# Mutations in a minibinder against a putative HTH transcriptional regulator

The target was a putative HTH transcriptional regulator from Pseudomonadota.

Target sequence: MGGNPLGAIKGIVDQYVVAFMNAGIAQEDAIFLGIRDSDRSIVGVQLQPQDCDELRRIVTERLHQIVPPIAPTSYRIELHPVSNGFAPIDDLFVVEVRVPSVRRTLLFATGGQEVYVKTDAGKRKLSAIELQQELIQRLGIDPVL

Starting binder sequence: DSLRDILRRRVREFLRREAGDLEVEMTISPAVVLNDDDDSGSTHYVVIVTVFSDDRERVRRFFERLERFLERLADELGIDRSRLNLIHDRKPR

Predicted starting complex, target first:
């Protein structure tokens, strides 16, 4: 299949996690690799054991750079075996990165100091003025500070 | 009700009717599914169902019924079938 699955998640995982955490809701969100967008197919991604270890390292390294810091136990990386109905297919997985809900009202940013919020279409990076507007709105709603 | 809440309710009703004494765990959430192009994602609803049973054939038939139910549910709710996905797994008891 086209792009490298490790490369795909490396480029964007922190942006989506920041966006999910900034939503400020009591619900978990997730990123999936291995579902074909054009139909219902669970096609999976081919990951040998060293690829699985590398995936976990890449995600962990990117998420470690998020500010404010997030605990490593606040997110989960799950590899769901793709099966033929009776047994898992060797080295074929659906990758899930799941971010549990957080109770903080502070805005999170990537290691590159970018702030994202969740939208119906996915994520959106806030401009400088949008960031100010968002902070003003949050301070007006029962702020913890 | 949000679309997720409707989906969660309808799937719970299906599980209550169809699982019998099977031990079942279910989650459903909106999720971003990354495309082959790796620069973009699209929003899906992903249903994850795990059944704990040693009866492989019963579980296989159960997942077939669940798959058909989700197809009908997507049609009923006007959701593109490709945006409502099922990940299922059987684990030993």
């Amino acid at each position: 299949m086209g792009g490298n699955p490790l490369g795909a998640i490396k480029g964007i995982v922190d942006q989506y996690v920041v966006a999910f955490m900034n939503a400020g809701i009591a619900q978990e969100d997730a990123i999936f690799l291995g579902i074909r967008d054009s139909d219902r197919s669970i096609v999976g991604v081919q990951l040998q054991p060293q690829d699985c270890d590398e995936l976990r390292r890449i995600v962990t390294e990117r998420l470690h750079q998020i500010v404010p810091p997030i605990a490593p136990t606040s997110y989960r990386i799950e590899l769901h075996p793709v099966s033929n109905g009776f047994a898992p297919i060797d080295d074929l997985f659906v990758v899930e990165v799941r971010v549990p809900s957080v109770r903080r009202t502070l805005l999170f940013a990537t290691g590159g100091q970018e702030v994202y919020v969740k939208t119906d279409a996915g994520k959106r990076k806030l401009s400088a003025i949008e960031l100010q507007q968002e902070l003003i709105q949050r301070l007006g709603i029962d702020p913890v500070l | 009700d949000s679309l997720r809440d409707i989906l969660r309710r309808r799937v719970r009703e299906f599980l209550r009717r169809e699982a019998g004494d099977l031990e079942v765990e279910m989650t459903i959430s909106p999720a971003v599914v990354l495309n082959d192009d790796d620069d973009s994602g699209s929003t899906h609803y992903v249903v994850i169902v795990t059944v704990f049973s040693d009866d492989r054939e019963r579980v296989r038939r159960f997942f077939e019924r669940l798959e058909r139910f989700l197809e009908r549910l997507a049609d009923e709710l006007g959701i593109d079938r490709s945006r409502l996905n099922l990940i299922h797994d059987r684990k030993p008891r």

All structures and binding outcomes described here were computed, not measured.

## 1. Position 36

Per the model, mutating D to P at binder position 36 probably left affinity unchanged. Both residues rested against target M1 from a loop, suggesting that this contact did not need an acid. The starting design remained the baseline.

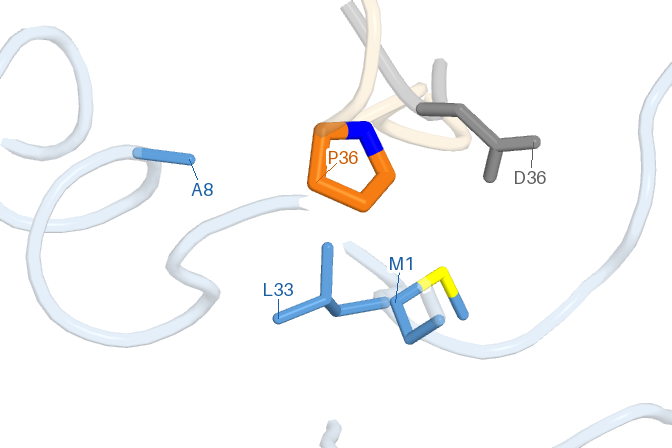
D to P at position 36 with target M1, A8 and L33 (old side chain gray, new orange, target blue). Throughout, dashed lines are the polar contacts of just the one model drawn; the discussion ignores those that don't recur across predictions.

## 2. Positions 4, 27 and 39

Together, R to Y at position 4, T to R at 27 and D to Y at 39 made the binder stick far more tightly in the prediction. Y4, in helix 1, still touched target Q27 but lost the hydrogen bond to it.

The other positions had lacked stable contacts. On strand 1, R27 formed salt bridges with target E78 and E96, despite lying against the like-charged target R98. On strand 2, Y39 met the nonpolar target A8 and L33. Charge pairing and hydrophobic burial plausibly helped, although no mutation was tested alone. This mutant became the baseline.

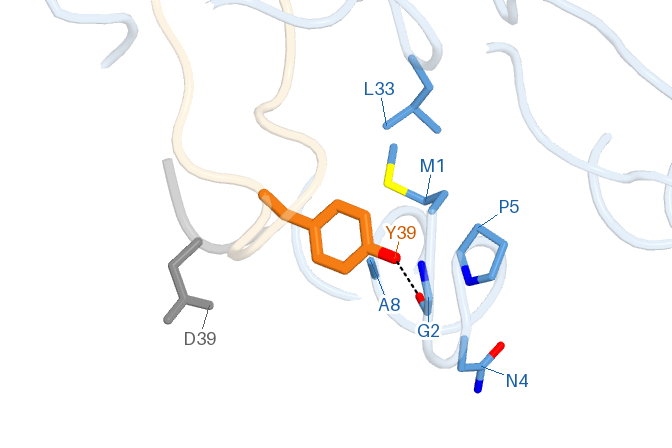
D to Y at position 39, with the old binder superposed on the new pose, near target P5, A8 and L33.

## 3. Position 29

With S to F at position 29, predicted binding suffered greatly. The serine, on strand 1, had touched target F32. The ring also reached target A30 and R98, but binder P30 lost its backbone hydrogen bond to target A30. Added bulk probably disturbed the pairing of binder and target strands. The baseline was kept.

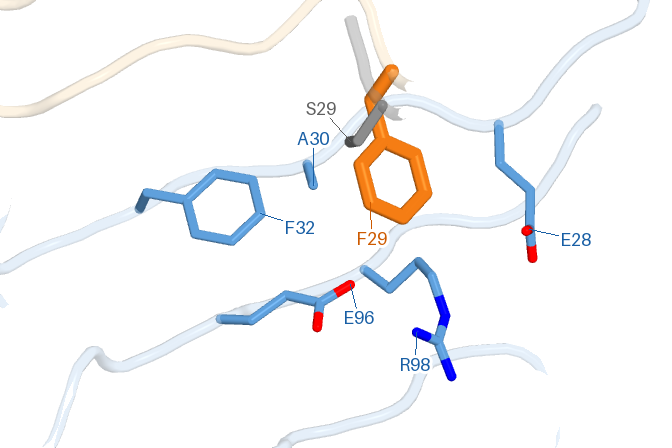
S to F at position 29 with target A30, F32 and R98.

## 4. Position 81

The mutant carrying R to N at position 81 roughly matched the baseline in modelled binding and was not adopted. This loop residue lost its backbone hydrogen bond to target R40 and only grazed it, so the bond appeared dispensable.

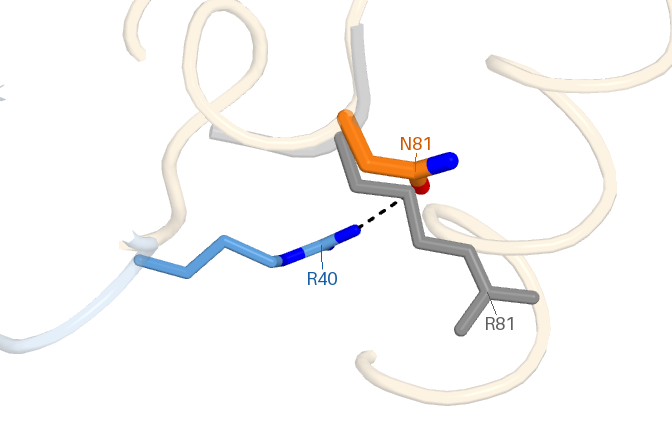
R to N at position 81 with target R40.

## 5. Position 29

When S was mutated to K at position 29, computed binding went down sharply. The lysine left target F32, touched target A30 and formed a salt bridge with target E28, but approached the positive target R98. Binder P30 again lost its backbone bond, implicating size more than charge. The baseline stood.

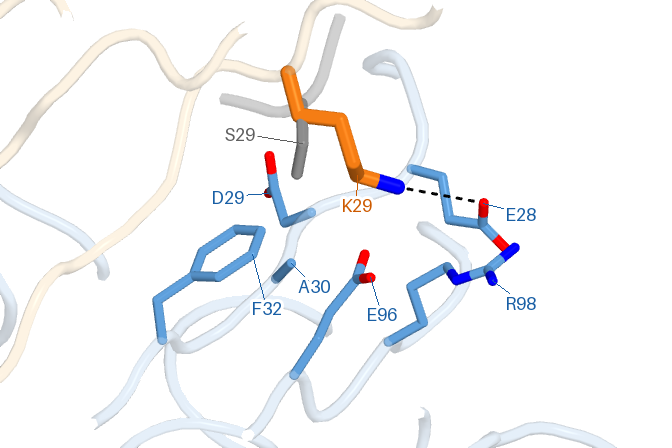
S to K at position 29 with target E28, A30, F32 and R98.

## 6. Positions 34, 82 and 85

Per the model, L to M at position 34, S to Y at 82 and N to D at 85 together probably lowered affinity. On strand 1, M34 retained the leucine's contacts with target I12, I31 and L33 but lost target Y16. Loop residue Y82 traded a hydrogen bond to the target D37 backbone for contact with target S38, D39 and R40. D85, on strand 3, stayed against target I35. Poorer hydrophobic fit was one possible cause. None of these mutations was kept.

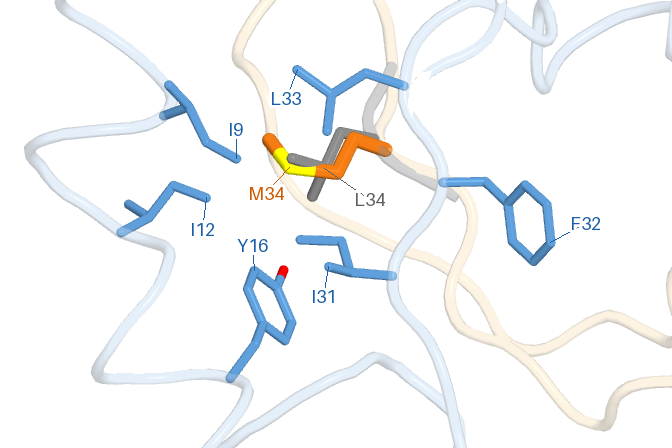
L to M at position 34 with target I12, Y16, I31 and L33.

## 7. Position 31

Put simply, A to F at position 31 made predicted binding far weaker. The alanine, on strand 1, had sat against target F32, whereas the mutant could not be placed reliably. There was probably room for only a small side chain. The baseline was retained.

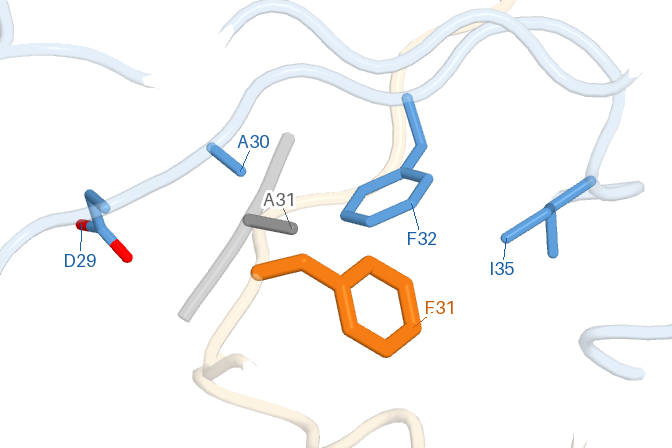
A to F at position 31 with target A30, F32 and I35.

## 8. Position 32

With V to I at position 32, modelled binding was essentially unaffected. Both branched, nonpolar residues lay against target Y16 and F20 and bonded through the backbone to target A30 and F32. A new salt bridge from binder D36 to target R36 brought no evident gain, and valine stayed.

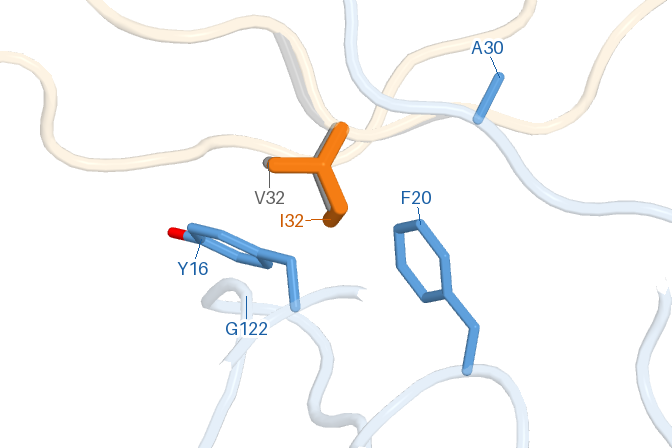
V to I at position 32 with target Y16, F20 and A30.

## 9. Positions 41, 42 and 46

The mutant carrying G to Y at position 41, S to N at 42 and V to L at 46 fell far below the baseline in predicted binding. On strand 2, G41 had skimmed target Y16 and A121, S42 had hydrogen-bonded to target D37, and V46 had touched target F32. All three replacements were larger, suggesting crowding, but without a reliable model the cause remained uncertain. The mutant was discarded.

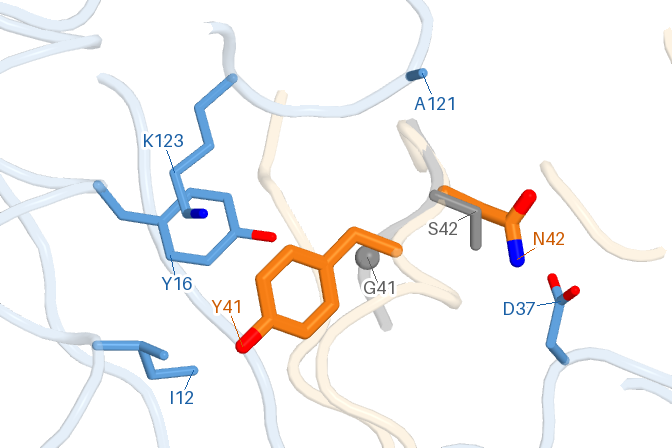
G to Y at position 41 and S to N at 42, superposed on the earlier pose, near target Y16, D37 and A121.

## 10. Position 33

When V was mutated to Q at position 33, computed binding dropped steeply. The glutamine, on strand 1, kept valine's contact with target I35 and added a hydrogen bond to its backbone. However, binder S42 lost its hydrogen bond to target D37, and binder H44 stopped resting against that residue. The longer, polar side chain may have unsettled these neighbors. The baseline held.

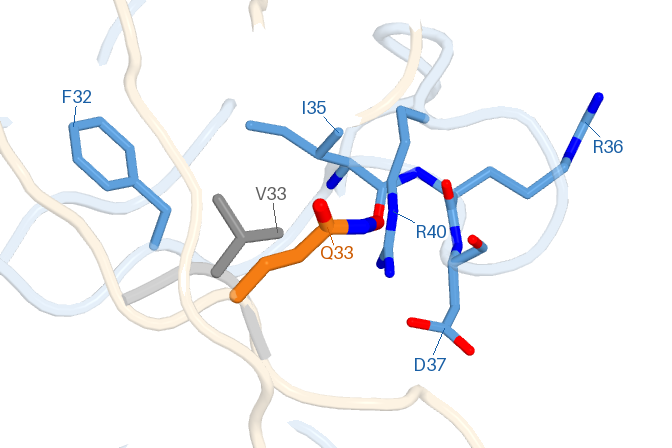
V to Q at position 33 with target I35 and D37.

## 11. Position 37

Per the model, D to E at binder position 37 probably boosted affinity. Neither loop residue contacted the target consistently, so any effect seemed indirect. Nearby, binder D36 gained a salt bridge with target R36, and binder Y39 reached target P5. The loop may have settled more favorably, although that bridge had brought no gain in mutant 8. This mutant became the baseline.

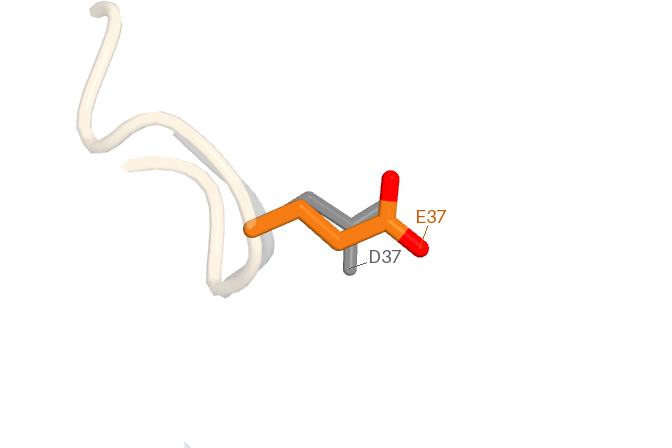
D to E at position 37, with no target residue close enough to draw.

## 12. Positions 29, 46 and 67

Combining S to R at position 29, V to L at 46 and E to K at 67 made the binder stick far less tightly in the prediction. S29 had touched target F32, V46 target F32 and I35, and E67, in helix 2, had formed a salt bridge with target R40. No trustworthy pose emerged. Bulk or charge reversal could have been responsible, and the baseline was unchanged.

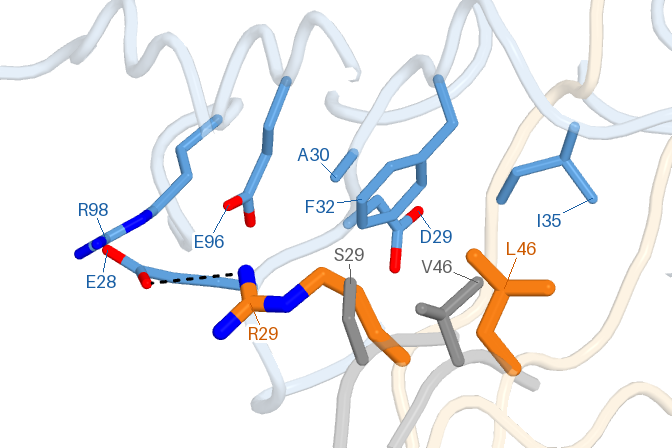
S to R at position 29 and V to L at 46 with target F32, I35 and R98.

## 13. Position 29

With S to F at position 29, now on the E37 baseline, predicted binding suffered badly. The ring added target A30 to serine's contact with target F32, but binder P30 lost its backbone bond and binder R27 no longer lay against target R98. Crowding again seemed likely, and serine stayed.

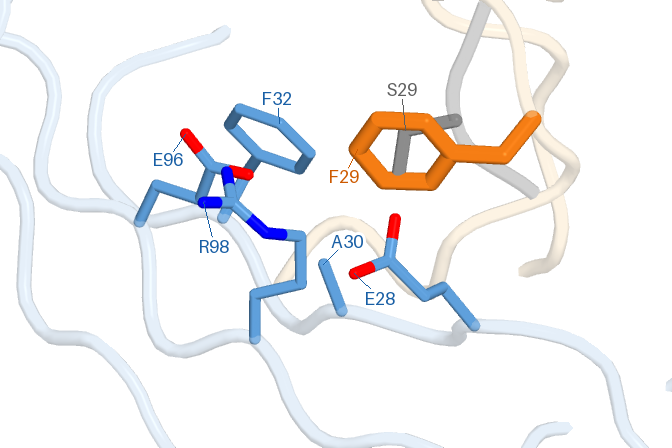
S to F at position 29 with target A30, F32 and R98.

## 14. Position 57

The mutant carrying E to W at position 57 about equalled the baseline in modelled binding and was set aside. From helix 2, tryptophan reached target F86, where glutamate had made no lasting contact. This aromatic contact either added little or was offset by binder S82 losing its bond to the target D37 backbone.

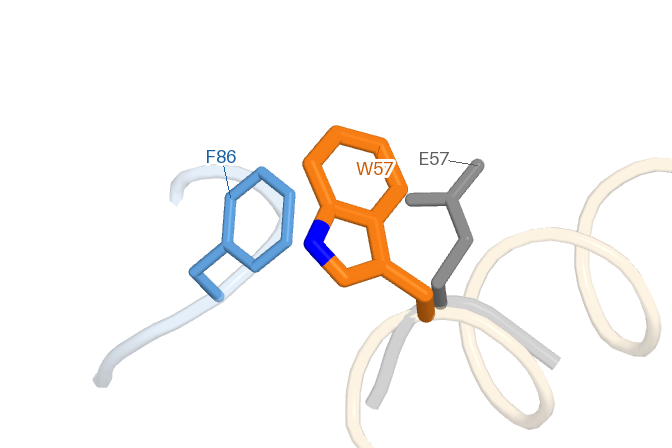
E to W at position 57 with target F86.

## 15. Positions 67, 81 and 84

When E to A at position 67, R to D at 81 and L to F at 84 were combined, computed binding went down. All three had engaged target R40. A67 lost the salt bridge, D81 replaced a backbone hydrogen bond with simple contact, and F84, on strand 3, lost another and only brushed the arginine. A looser hold on target R40 was a plausible cause, though binder P30, D36 and S82 also lost polar contacts. The baseline was kept.

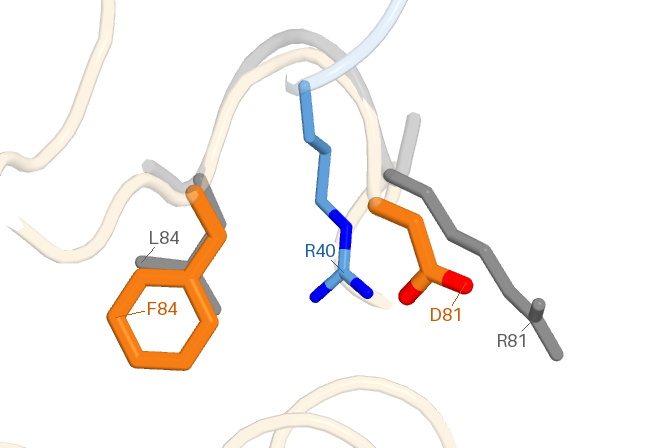
R to D at position 81 and L to F at 84 with target R40.

## 16. Position 36

Per the model, D to G at position 36 probably lowered affinity substantially. Glycine gave up the contact with target M1 and the salt bridge with target R36, only grazing target A8. Binder Y39 also let go of target M1, G2 and P5. Since proline had been tolerated in the starting design, loop flexibility or lost packing may have mattered more than charge. Aspartate stayed.

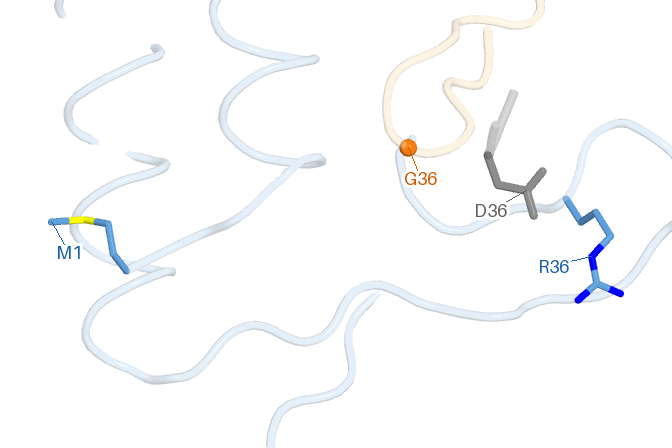
D to G at position 36 with target M1 and R36.

## 17. Position 81

Put simply, R to P at position 81 left the binder predicted to stick much as before. The backbone hydrogen bond to target R40 survived, again suggesting that the arginine side chain contributed little. The baseline was retained.

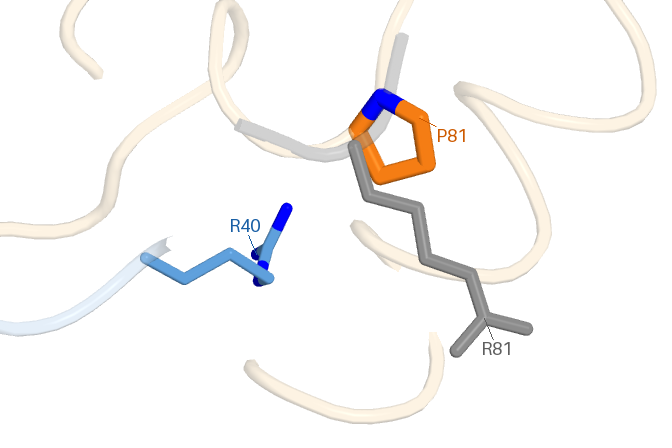
R to P at position 81 with target R40.

## Best design and target preferences

Mutant 11 was best overall, with far stronger predicted binding than the starting design. It carried R to Y at position 4, T to R at 27, D to E at 37 and D to Y at 39.

Final binder sequence: DSLYDILRRRVREFLRREAGDLEVEMRISPAVVLNDEDYSGSTHYVVIVTVFSDDRERVRRFFERLERFLERLADELGIDRSRLNLIHDRKPR

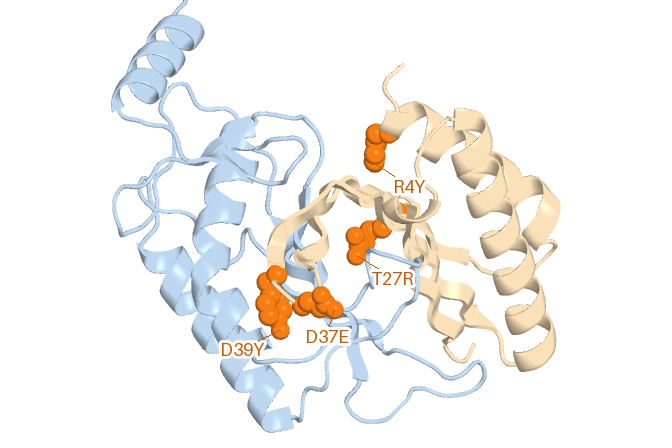
The final complex, with the target pale blue, the binder pale orange and the mutated side chains as orange spheres.

The predictions favored binder strand 1 pairing with the target backbone at A30 and F32. That strand suited small residues at 29 and 31, valine or isoleucine at 32 against target Y16 and F20, and valine at 33 against target I35. It also retained leucine at 34, among target I12, Y16, I31 and L33.

Around this core, the best design placed arginine at 27 beside target E78 and E96, tyrosine at 39 against target M1, P5, A8 and L33, and glutamate at 37. Binder S42 and H44 bonded to target D37, and binder E67 paired with target R40, although their individual contributions were not isolated.

Binder positions 57 and 81 tolerated the single mutations tried. The predictions disfavored large residues at 29 and 31, glutamine at 33 and glycine at 36, even where these added contacts.